The target is a helix-turn-helix domain-containing protein from Azospirillum.

Target sequence: MGDSANGRGGKPHGEALADDMLEGAEQIGAFMGLKPRQVYHLQDKLPVFQIGAKLFARKSTIVRWIAEQEGRAAQ

Starting nanobody, numbered sequentially along the chain: QVQLVESGGGLVRTGGSLRLSCAASGSGSIFLFAKWYRQAPGLQREWIATIRRPGENKYASSVEGRFTGSRENEETVYLYLNNLEPEDTAVYYCEVYDLVTQRNYWGQGTQVTVSS

Computed backbone of the complex, before any changes:
Amino acid sequence: MGDSANGRGGKPHGEALADDMLEGAEQIGAFMGLKPRQVYHLQDKLPVFQIGAKLFARKSTIVRWIAEQEGRAAQ
Amino acid sequence: QVQLVESGGGLVRTGGSLRLSCAASGSGSIFLFAKWYRQAPGLQREWIATIRRPGENKYASSVEGRFTGSRENEETVYLYLNNLEPEDTAVYYCEVYDLVTQRNYWGQGTQVTVSS
Repeated sequence: MGDSANGRGGKPHGEALADDMLEGAEQIGAFMGLKPRQVYHLQDKLPVFQIGAKLFARKSTIVRWIAEQEGRAAQ
Repeated sequence: QVQLVESGGGLVRTGGSLRLSCAASGSGSIFLFAKWYRQAPGLQREWIATIRRPGENKYASSVEGRFTGSRENEETVYLYLNNLEPEDTAVYYCEVYDLVTQRNYWGQGTQVTVSS
């Protein structure tokens, strides 16, 4: 490794993995300022995914996705 | 159908403050971010702020430190204008992206006039 700067890699989230995950429409809605029924209604338009009967999303994915939506229009 | 209404403008003295609001009508309207612009007479419309939830707000250098925005809920965005100067005199507009229709909408504007 001629690169002593790369020991742990650029973006480790091991300790924060559970804290970065939102489980269910109530948690996703609270994070996004939406009501749970709006999350369900708009799930095809939101960066959410389903495992079994539940919706999930990563906080980091939502933040990036929002910046991409407004960044394309603003700049 | 989405109808945007800006409000809160008015006449204020130099150094004064105002709170502008941008609100949508319709139970299905959902804003994840909004942008504020202003247009002084004879000039081009100028971007001044982008307000988000989640995520950090951004401000133009001409207003940073004096203007602060917040998103109260899925239908309303505020812009707090502090330490106003005569150069801030303009019509203020908001633009939102509505998730339900997946379109951008503009309001008709609210006039802010700052007297010396």

The structures and binding outcomes we follow here are computed predictions, not measurements.

## Trial 1: P54V

We begin with P54V in the binder's CDR2. The starting design has no reliable placement on the target, so we cannot say what the proline touches. Once P54V is introduced, the predicted interaction strengthens greatly. The binder now settles with V54 against target F31, M32 and I66. Valine plausibly suits this hydrophobic patch while freeing the backbone from proline's ring. This becomes our working design.

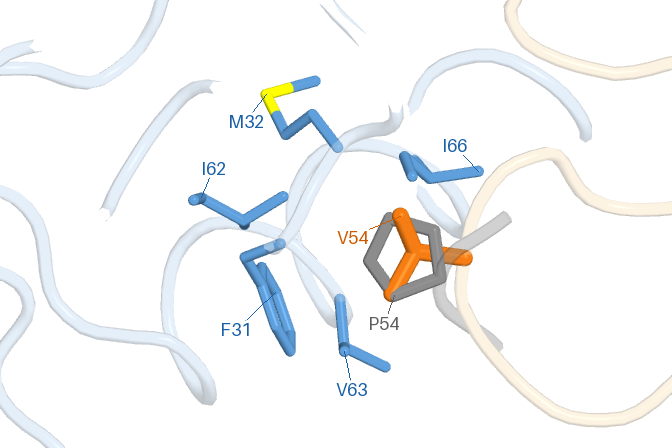
P54V beside target F31, M32 and I66, with the old side chain gray, the new one orange and target residues blue. Throughout, dashed lines are the polar contacts of just the one model drawn; the text counts only contacts that most of the models share.

## Trial 2: L32F

L32F changes a CDR1 leucine that rests against target W65, I66 and Q69. In terms of predicted binding, it is a large step backward from the working design. No dependable bound arrangement emerges, perhaps because a rigid ring cannot fit where leucine meets the helix. We keep leucine.

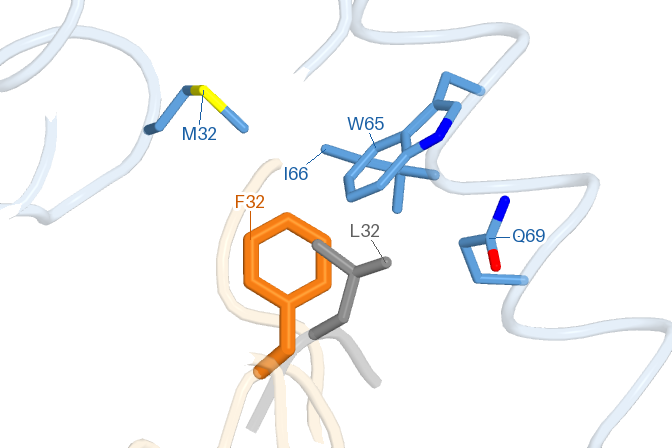
L32F with target M32, W65, I66 and Q69.

## Trial 3: S29V/R52Y

Next comes S29V/R52Y. Binder S29, in CDR1, has no consistent partner, while R52, in CDR2, lies against target I66 and forms a salt bridge with target E70. Relative to the working design, the pair makes the modeled interaction stronger.

Y52 touches the same target residues and hydrogen-bonds to E70, while V29 stays unengaged. Meanwhile, binder K35 trades a hydrogen bond to E70's backbone for a salt bridge. Tyrosine may cover the helix well while lysine supplies the charge, though we cannot separate the two mutations. Both carry forward.

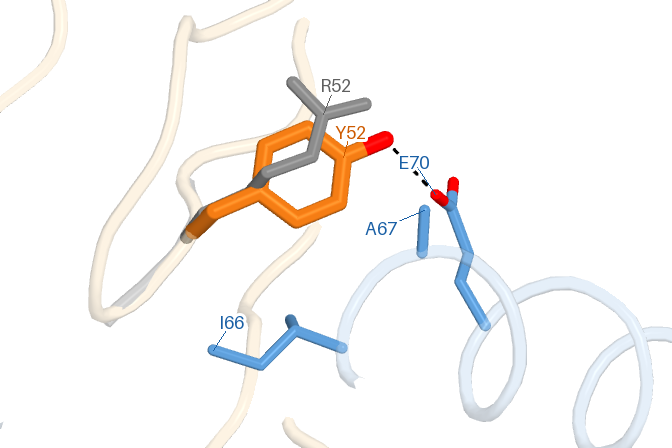
R52Y with target I66, A67 and E70.

## Trial 4: L99D

In CDR3, L99D replaces a leucine that contacts target K45, L46 and W65. With aspartate in place, the predicted interaction weakens sharply, and the binder has no clear placement. You might imagine aspartate pairing with the lysine, but putting a charge against leucine and tryptophan probably costs much more. L99 stays.

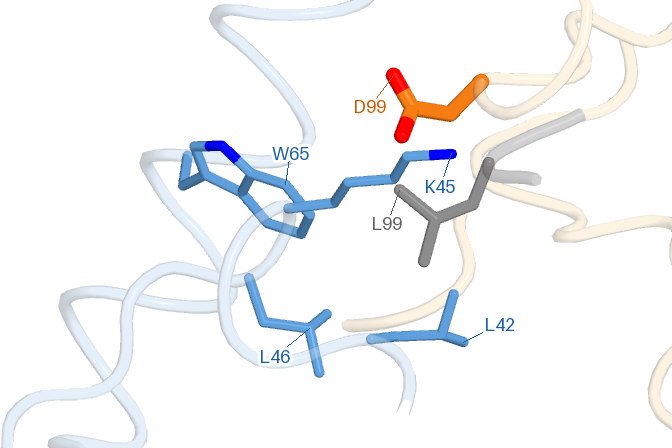
L99D, laid onto the earlier design's pose, with target K45, L46 and W65.

## Trial 5: K35H/R53M

K35H/R53M alters the CDR1 lysine paired with target E70 and the CDR2 arginine that hydrogen-bonds to the backbone of target M32 and G33. For predicted binding, this is a step backward. H35 still touches E70 but makes no salt bridge, and M53 lies against target M32, L34 and I66 without the hydrogen bonds. Either polar loss could be responsible, and we keep neither mutation.

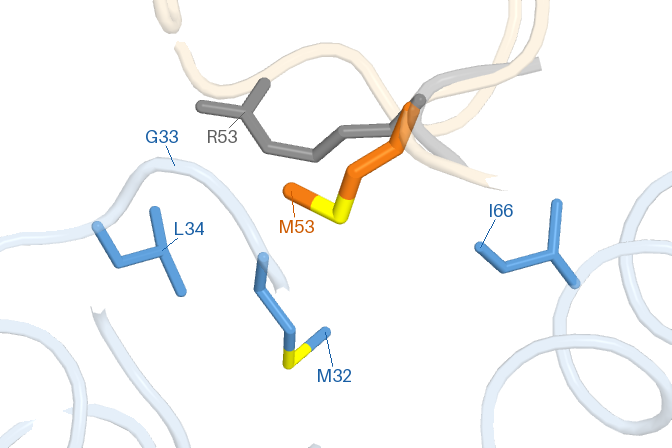
R53M with target M32, G33, L34 and I66.

## Trial 6: Y97I

Y97I replaces a CDR3 tyrosine that only grazes target A73. Compared with the working design, it makes the computed interaction far weaker, leaving no trustworthy bound arrangement. So light a contact does not explain this, although the ring might support the binder's own loops. We retain tyrosine.

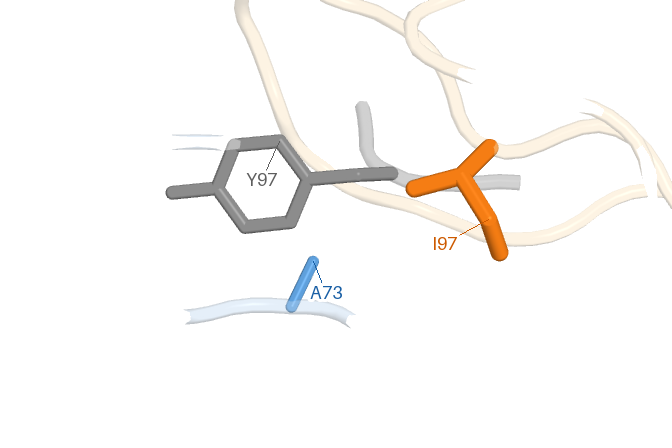
Y97I with target A73.

## Trial 7: V29S/V54P

V29S/V54P restores two starting residues. Binder V29 has no regular partner, and V54 sits against target F31. Once both are introduced, the predicted interaction weakens greatly.

S29 remains unengaged, yet P54 reaches target F31, M32, I62, V63 and I66. Elsewhere, binder R53 leans on target G33 but loses its hydrogen bond to the M32 backbone, and binder L99 leaves target L46. Taken with the first trial, this suggests that proline distorts the loop, however much surface it touches. Both valines stay.

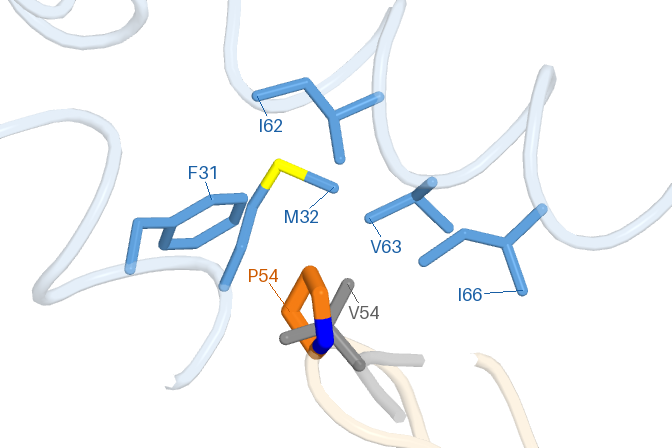
V54P with target F31, M32, I62, V63 and I66.

## Trial 8: V100P/N104Q

Now consider V100P/N104Q in CDR3. The backbone of V100 hydrogen-bonds to target K45, and N104 just brushes target A73. In terms of predicted binding, the pair improves on the working design. P100 preserves the hydrogen bond and adds contact with target L42, while Q104 remains peripheral. Here proline may steady a useful loop shape and add hydrophobic contact, although neither mutation is tested alone. We carry both forward.

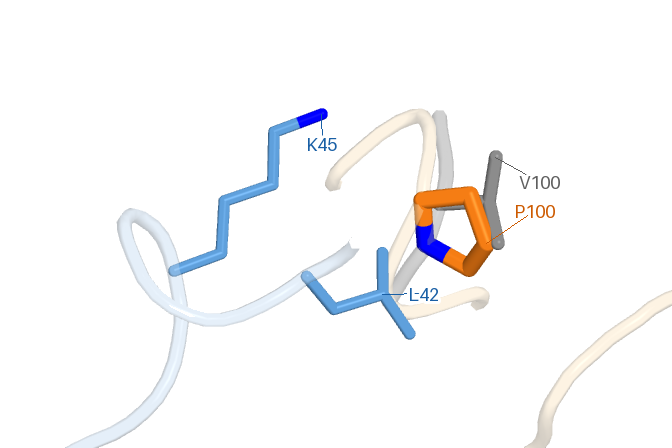
V100P with target L42 and K45.

## Trial 9: V54L

V54L lengthens the CDR2 side chain that meets target F31. Relative to the working design, it makes the expected interaction weaker. L54 touches target I66 as well as F31, so lost contact is not the explanation. Valine's compact shape may simply fit with less strain, and we keep it.

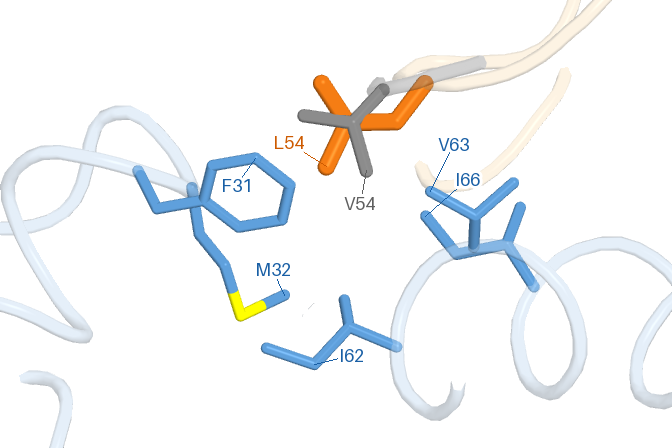
V54L with target F31, I66 and their neighbors.

## Trial 10: Y52N/R103K

Y52N/R103K changes the tyrosine lying on target I66 and E70, along with a CDR3 arginine that has no lasting target contact. With these mutations, the modeled interaction weakens.

N52 still touches I66 and hydrogen-bonds to E70, but no longer packs against that glutamate. Binder K35 slips from its salt bridge back to a hydrogen bond with E70's backbone, while binder I30 and F33 pick up target Q38 and A73, respectively. The loss plausibly reflects a poorer hold around E70. Neither mutation is kept.

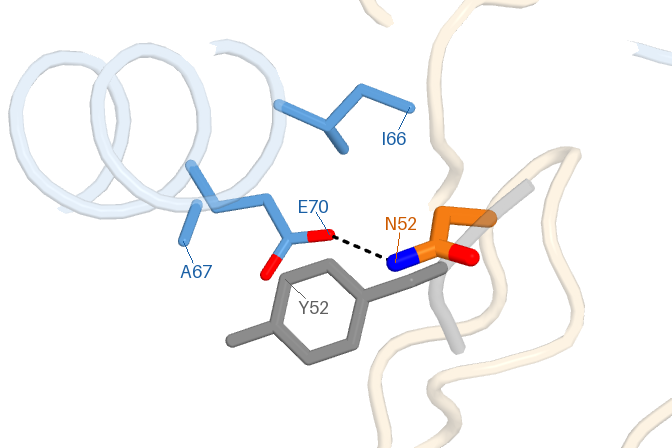
Y52N with target I66, A67 and E70.

## Trial 11: R53I/V54L

R53I/V54L changes CDR2 neighbors: the arginine bonded to the backbone of target M32 and G33, and the valine on target F31. For predicted binding, this is a major step backward. I53 touches target I66, L54 meets target F31, M32 and I66, and binder L99 gains target L42, but the arginine's hydrogen bonds are gone. The drop exceeds that of V54L alone, suggesting that hydrophobic contact cannot replace them. We set the pair aside.

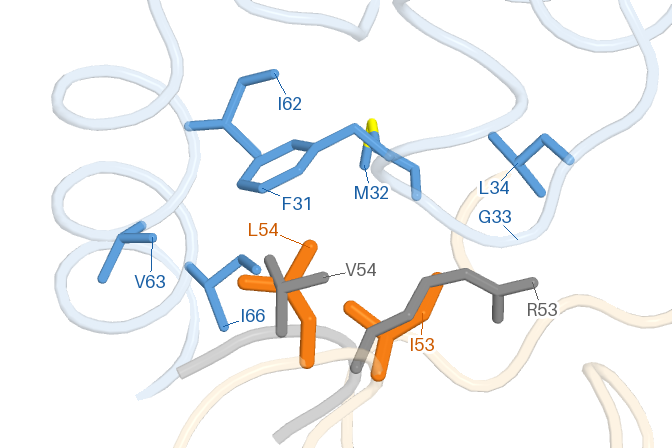
R53I/V54L with target F31, M32, G33 and I66.

## Trial 12: V54L/E56L

V54L/E56L replaces the valine on target F31 and a CDR2 glutamate with no stable target partner. Against the working design, the pair makes the predicted interaction much weaker. L54 contacts target F31, V63 and I66, while L56 finds no partner. E56L seems to add to the cost of V54L, for reasons the contacts do not show. The working design stands.

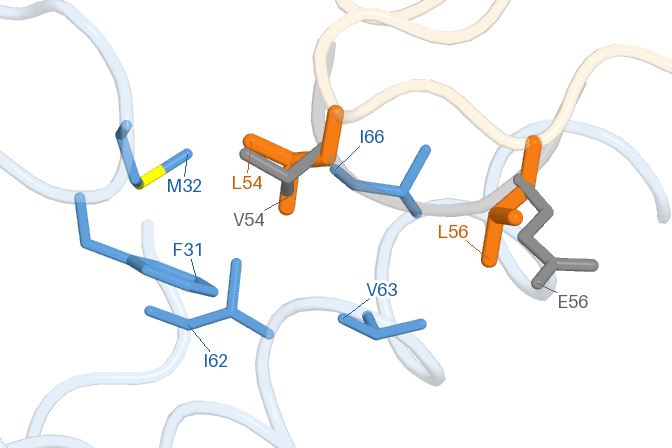
V54L/E56L with target F31, V63 and I66.

## Trial 13: V54L/R103K

V54L/R103K again changes the valine beside target F31, now with the unengaged CDR3 arginine. Once the pair is introduced, the computed interaction weakens. L54 meets target F31, M32 and I66, binder L99 gains target L42, and K103 remains unengaged. This resembles V54L alone, so the conservative lysine swap offers no evident rescue. We adopt neither.

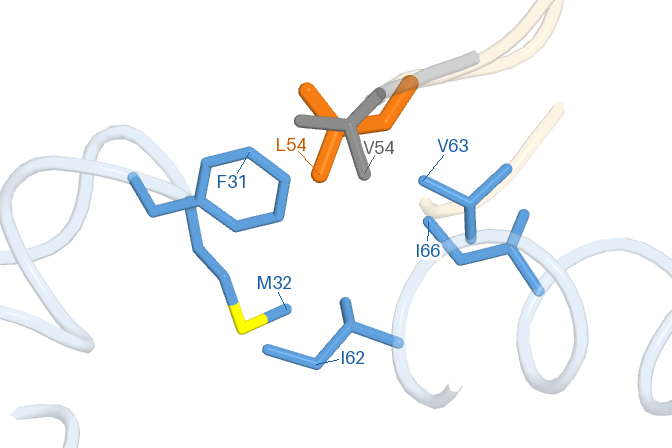
V54L with target F31, M32 and I66.

## Trial 14: E95L

E95L removes a charge at the base of CDR3, where the glutamate makes no persistent target contact. In terms of expected binding, it is a step backward. L95 makes none either, though binder T50 now touches target E70. The contacts leave the loss unexplained, but the glutamate might help organize nearby binder side chains. E95 stays.

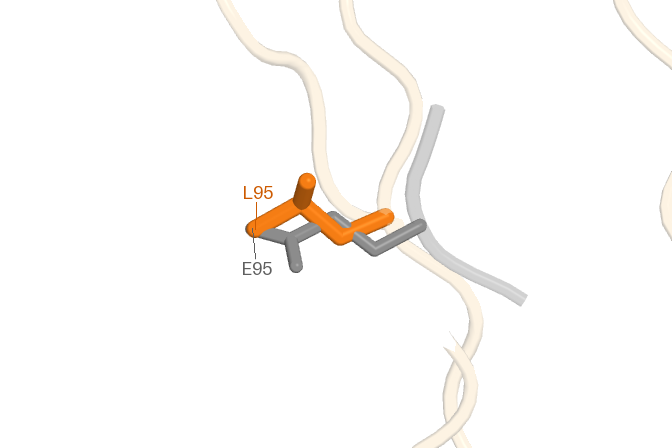
E95L, with no target residue close enough to be drawn.

## Trial 15: E56L

Here E56L comes alone, replacing the CDR2 glutamate that lacks a regular target partner. Relative to the working design, it makes the predicted interaction weaker. L56 is also unengaged, and binder L99 gains target L42. Any cost is presumably indirect, through loop shape or overall charge. We keep the glutamate.

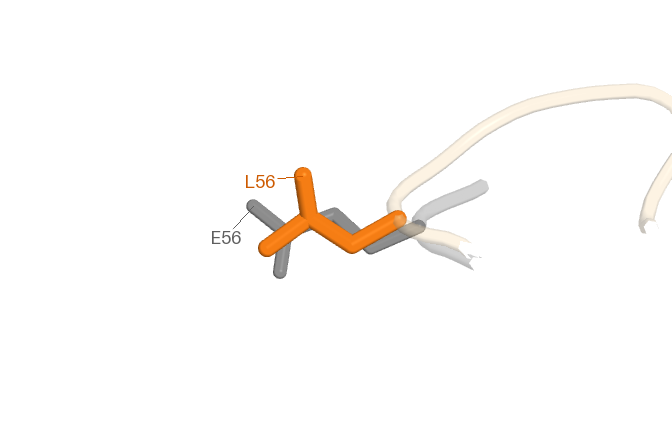
E56L, with the old binder laid onto the new pose and no target residue near enough to draw.

## Trial 16: V54L/E95L

V54L/E95L combines changes to the valine on target F31 and the unengaged CDR3 glutamate. With both leucines in place, the modeled interaction weakens. L54 touches target F31, M32 and I66, binder T50 gains target E70, and binder L99 gains target L42 and K45. Each mutation is unfavorable alone, and the added contacts apparently do not compensate. Neither carries forward.

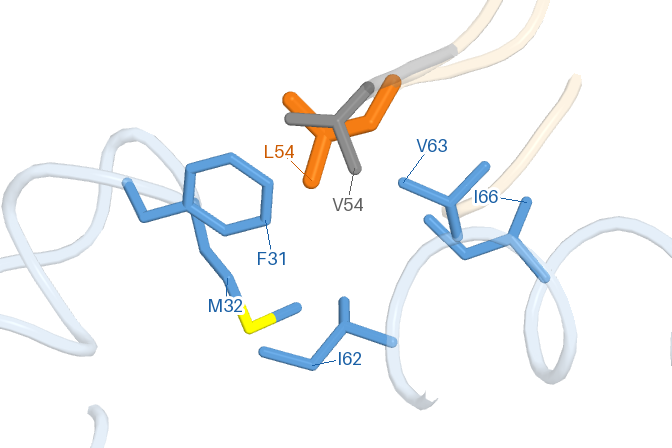
V54L among target F31, M32, I62, V63 and I66.

## Trial 17: L99D/Q104F

In CDR3, L99D/Q104F replaces the leucine resting on target L46 and W65 and the glutamine skimming target A73. For predicted binding, it falls far behind the working design. The binder has no reliable placement, just as with L99D alone. Charge at that hydrophobic site is probably explanation enough, so we learn little about F104. We discard both.

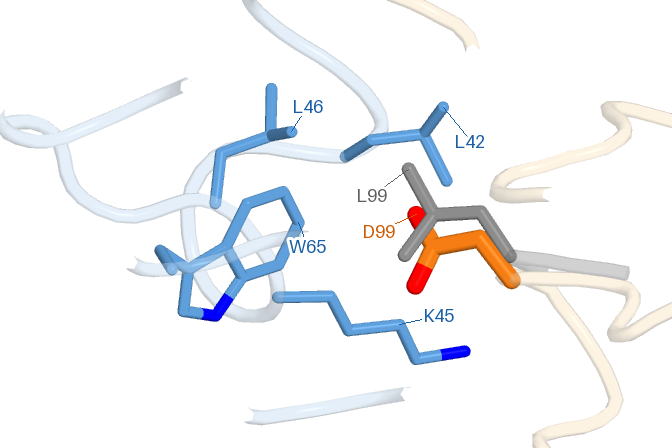
L99D, overlaid on the earlier design's pose, with target L42, K45, L46 and W65.

## Trial 18: K58R/P100W

K58R/P100W changes a CDR2 lysine with no consistent target contact, and the proline that touches target L42 and hydrogen-bonds through its backbone to target K45. Relative to the working design, the pair makes the predicted interaction far weaker.

R58 gains a salt bridge with target E70, and W100 lies against target H41 and L42, but the bond to K45 disappears. Tryptophan may displace CDR3, or arginine may disturb the arrangement around E70; this trial cannot tell us which. We keep neither.

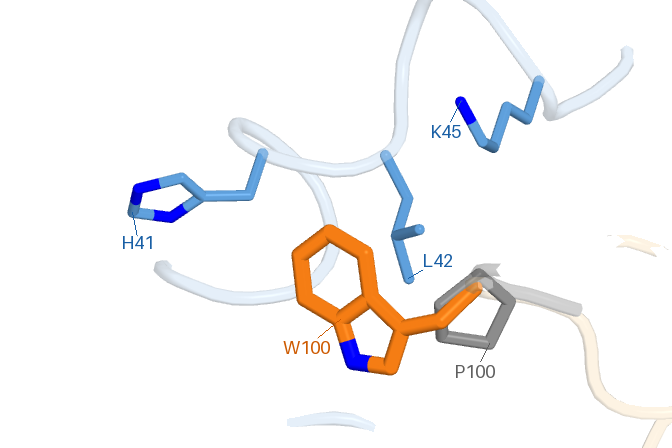
P100W with target H41, L42 and K45.

## The resulting design

The best design overall is the one from trial 8. It carries S29V/R52Y/P54V/V100P/N104Q, has a confidently modeled interface, and is predicted to bind far better than the start.

Final sequence: QVQLVESGGGLVRTGGSLRLSCAASGSGVIFLFAKWYRQAPGLQREWIATIYRVGENKYASSVEGRFTGSRENEETVYLYLNNLEPEDTAVYYCEVYDLPTQRQYWGQGTQVTVSS

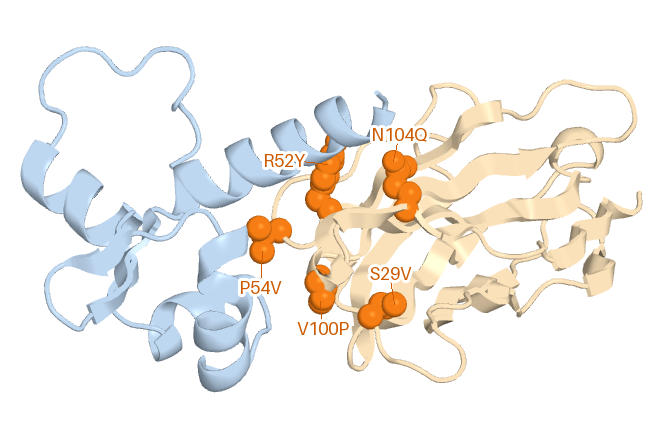
The final complex, with the target pale blue, the binder pale orange and side chains that differ from the start as orange spheres.

So what does this target want? The predictions favor hydrophobic side chains of the right size: binder L32 against target W65, I66 and Q69, binder V54 against target F31, and binder L99 against target L46 and W65. At binder position 100, they favor a compact residue such as proline that preserves the backbone hydrogen bond to target K45.

They also appear to favor specific polar partners, though this evidence comes from paired mutations. Binder K35 and Y52 hold target E70 with a salt bridge and a hydrogen bond, and binder R53 bonds to the backbone of target M32 and G33. Binder Y97, E95 and E56 are worth preserving despite little or no direct contact.

On the binder, the predictions argue against aspartate at 99, phenylalanine at 32, proline or leucine at 54, and probably hydrophobic replacements at 53. Touching more of this target is not enough: the models favor a close fit that leaves the polar bonds intact.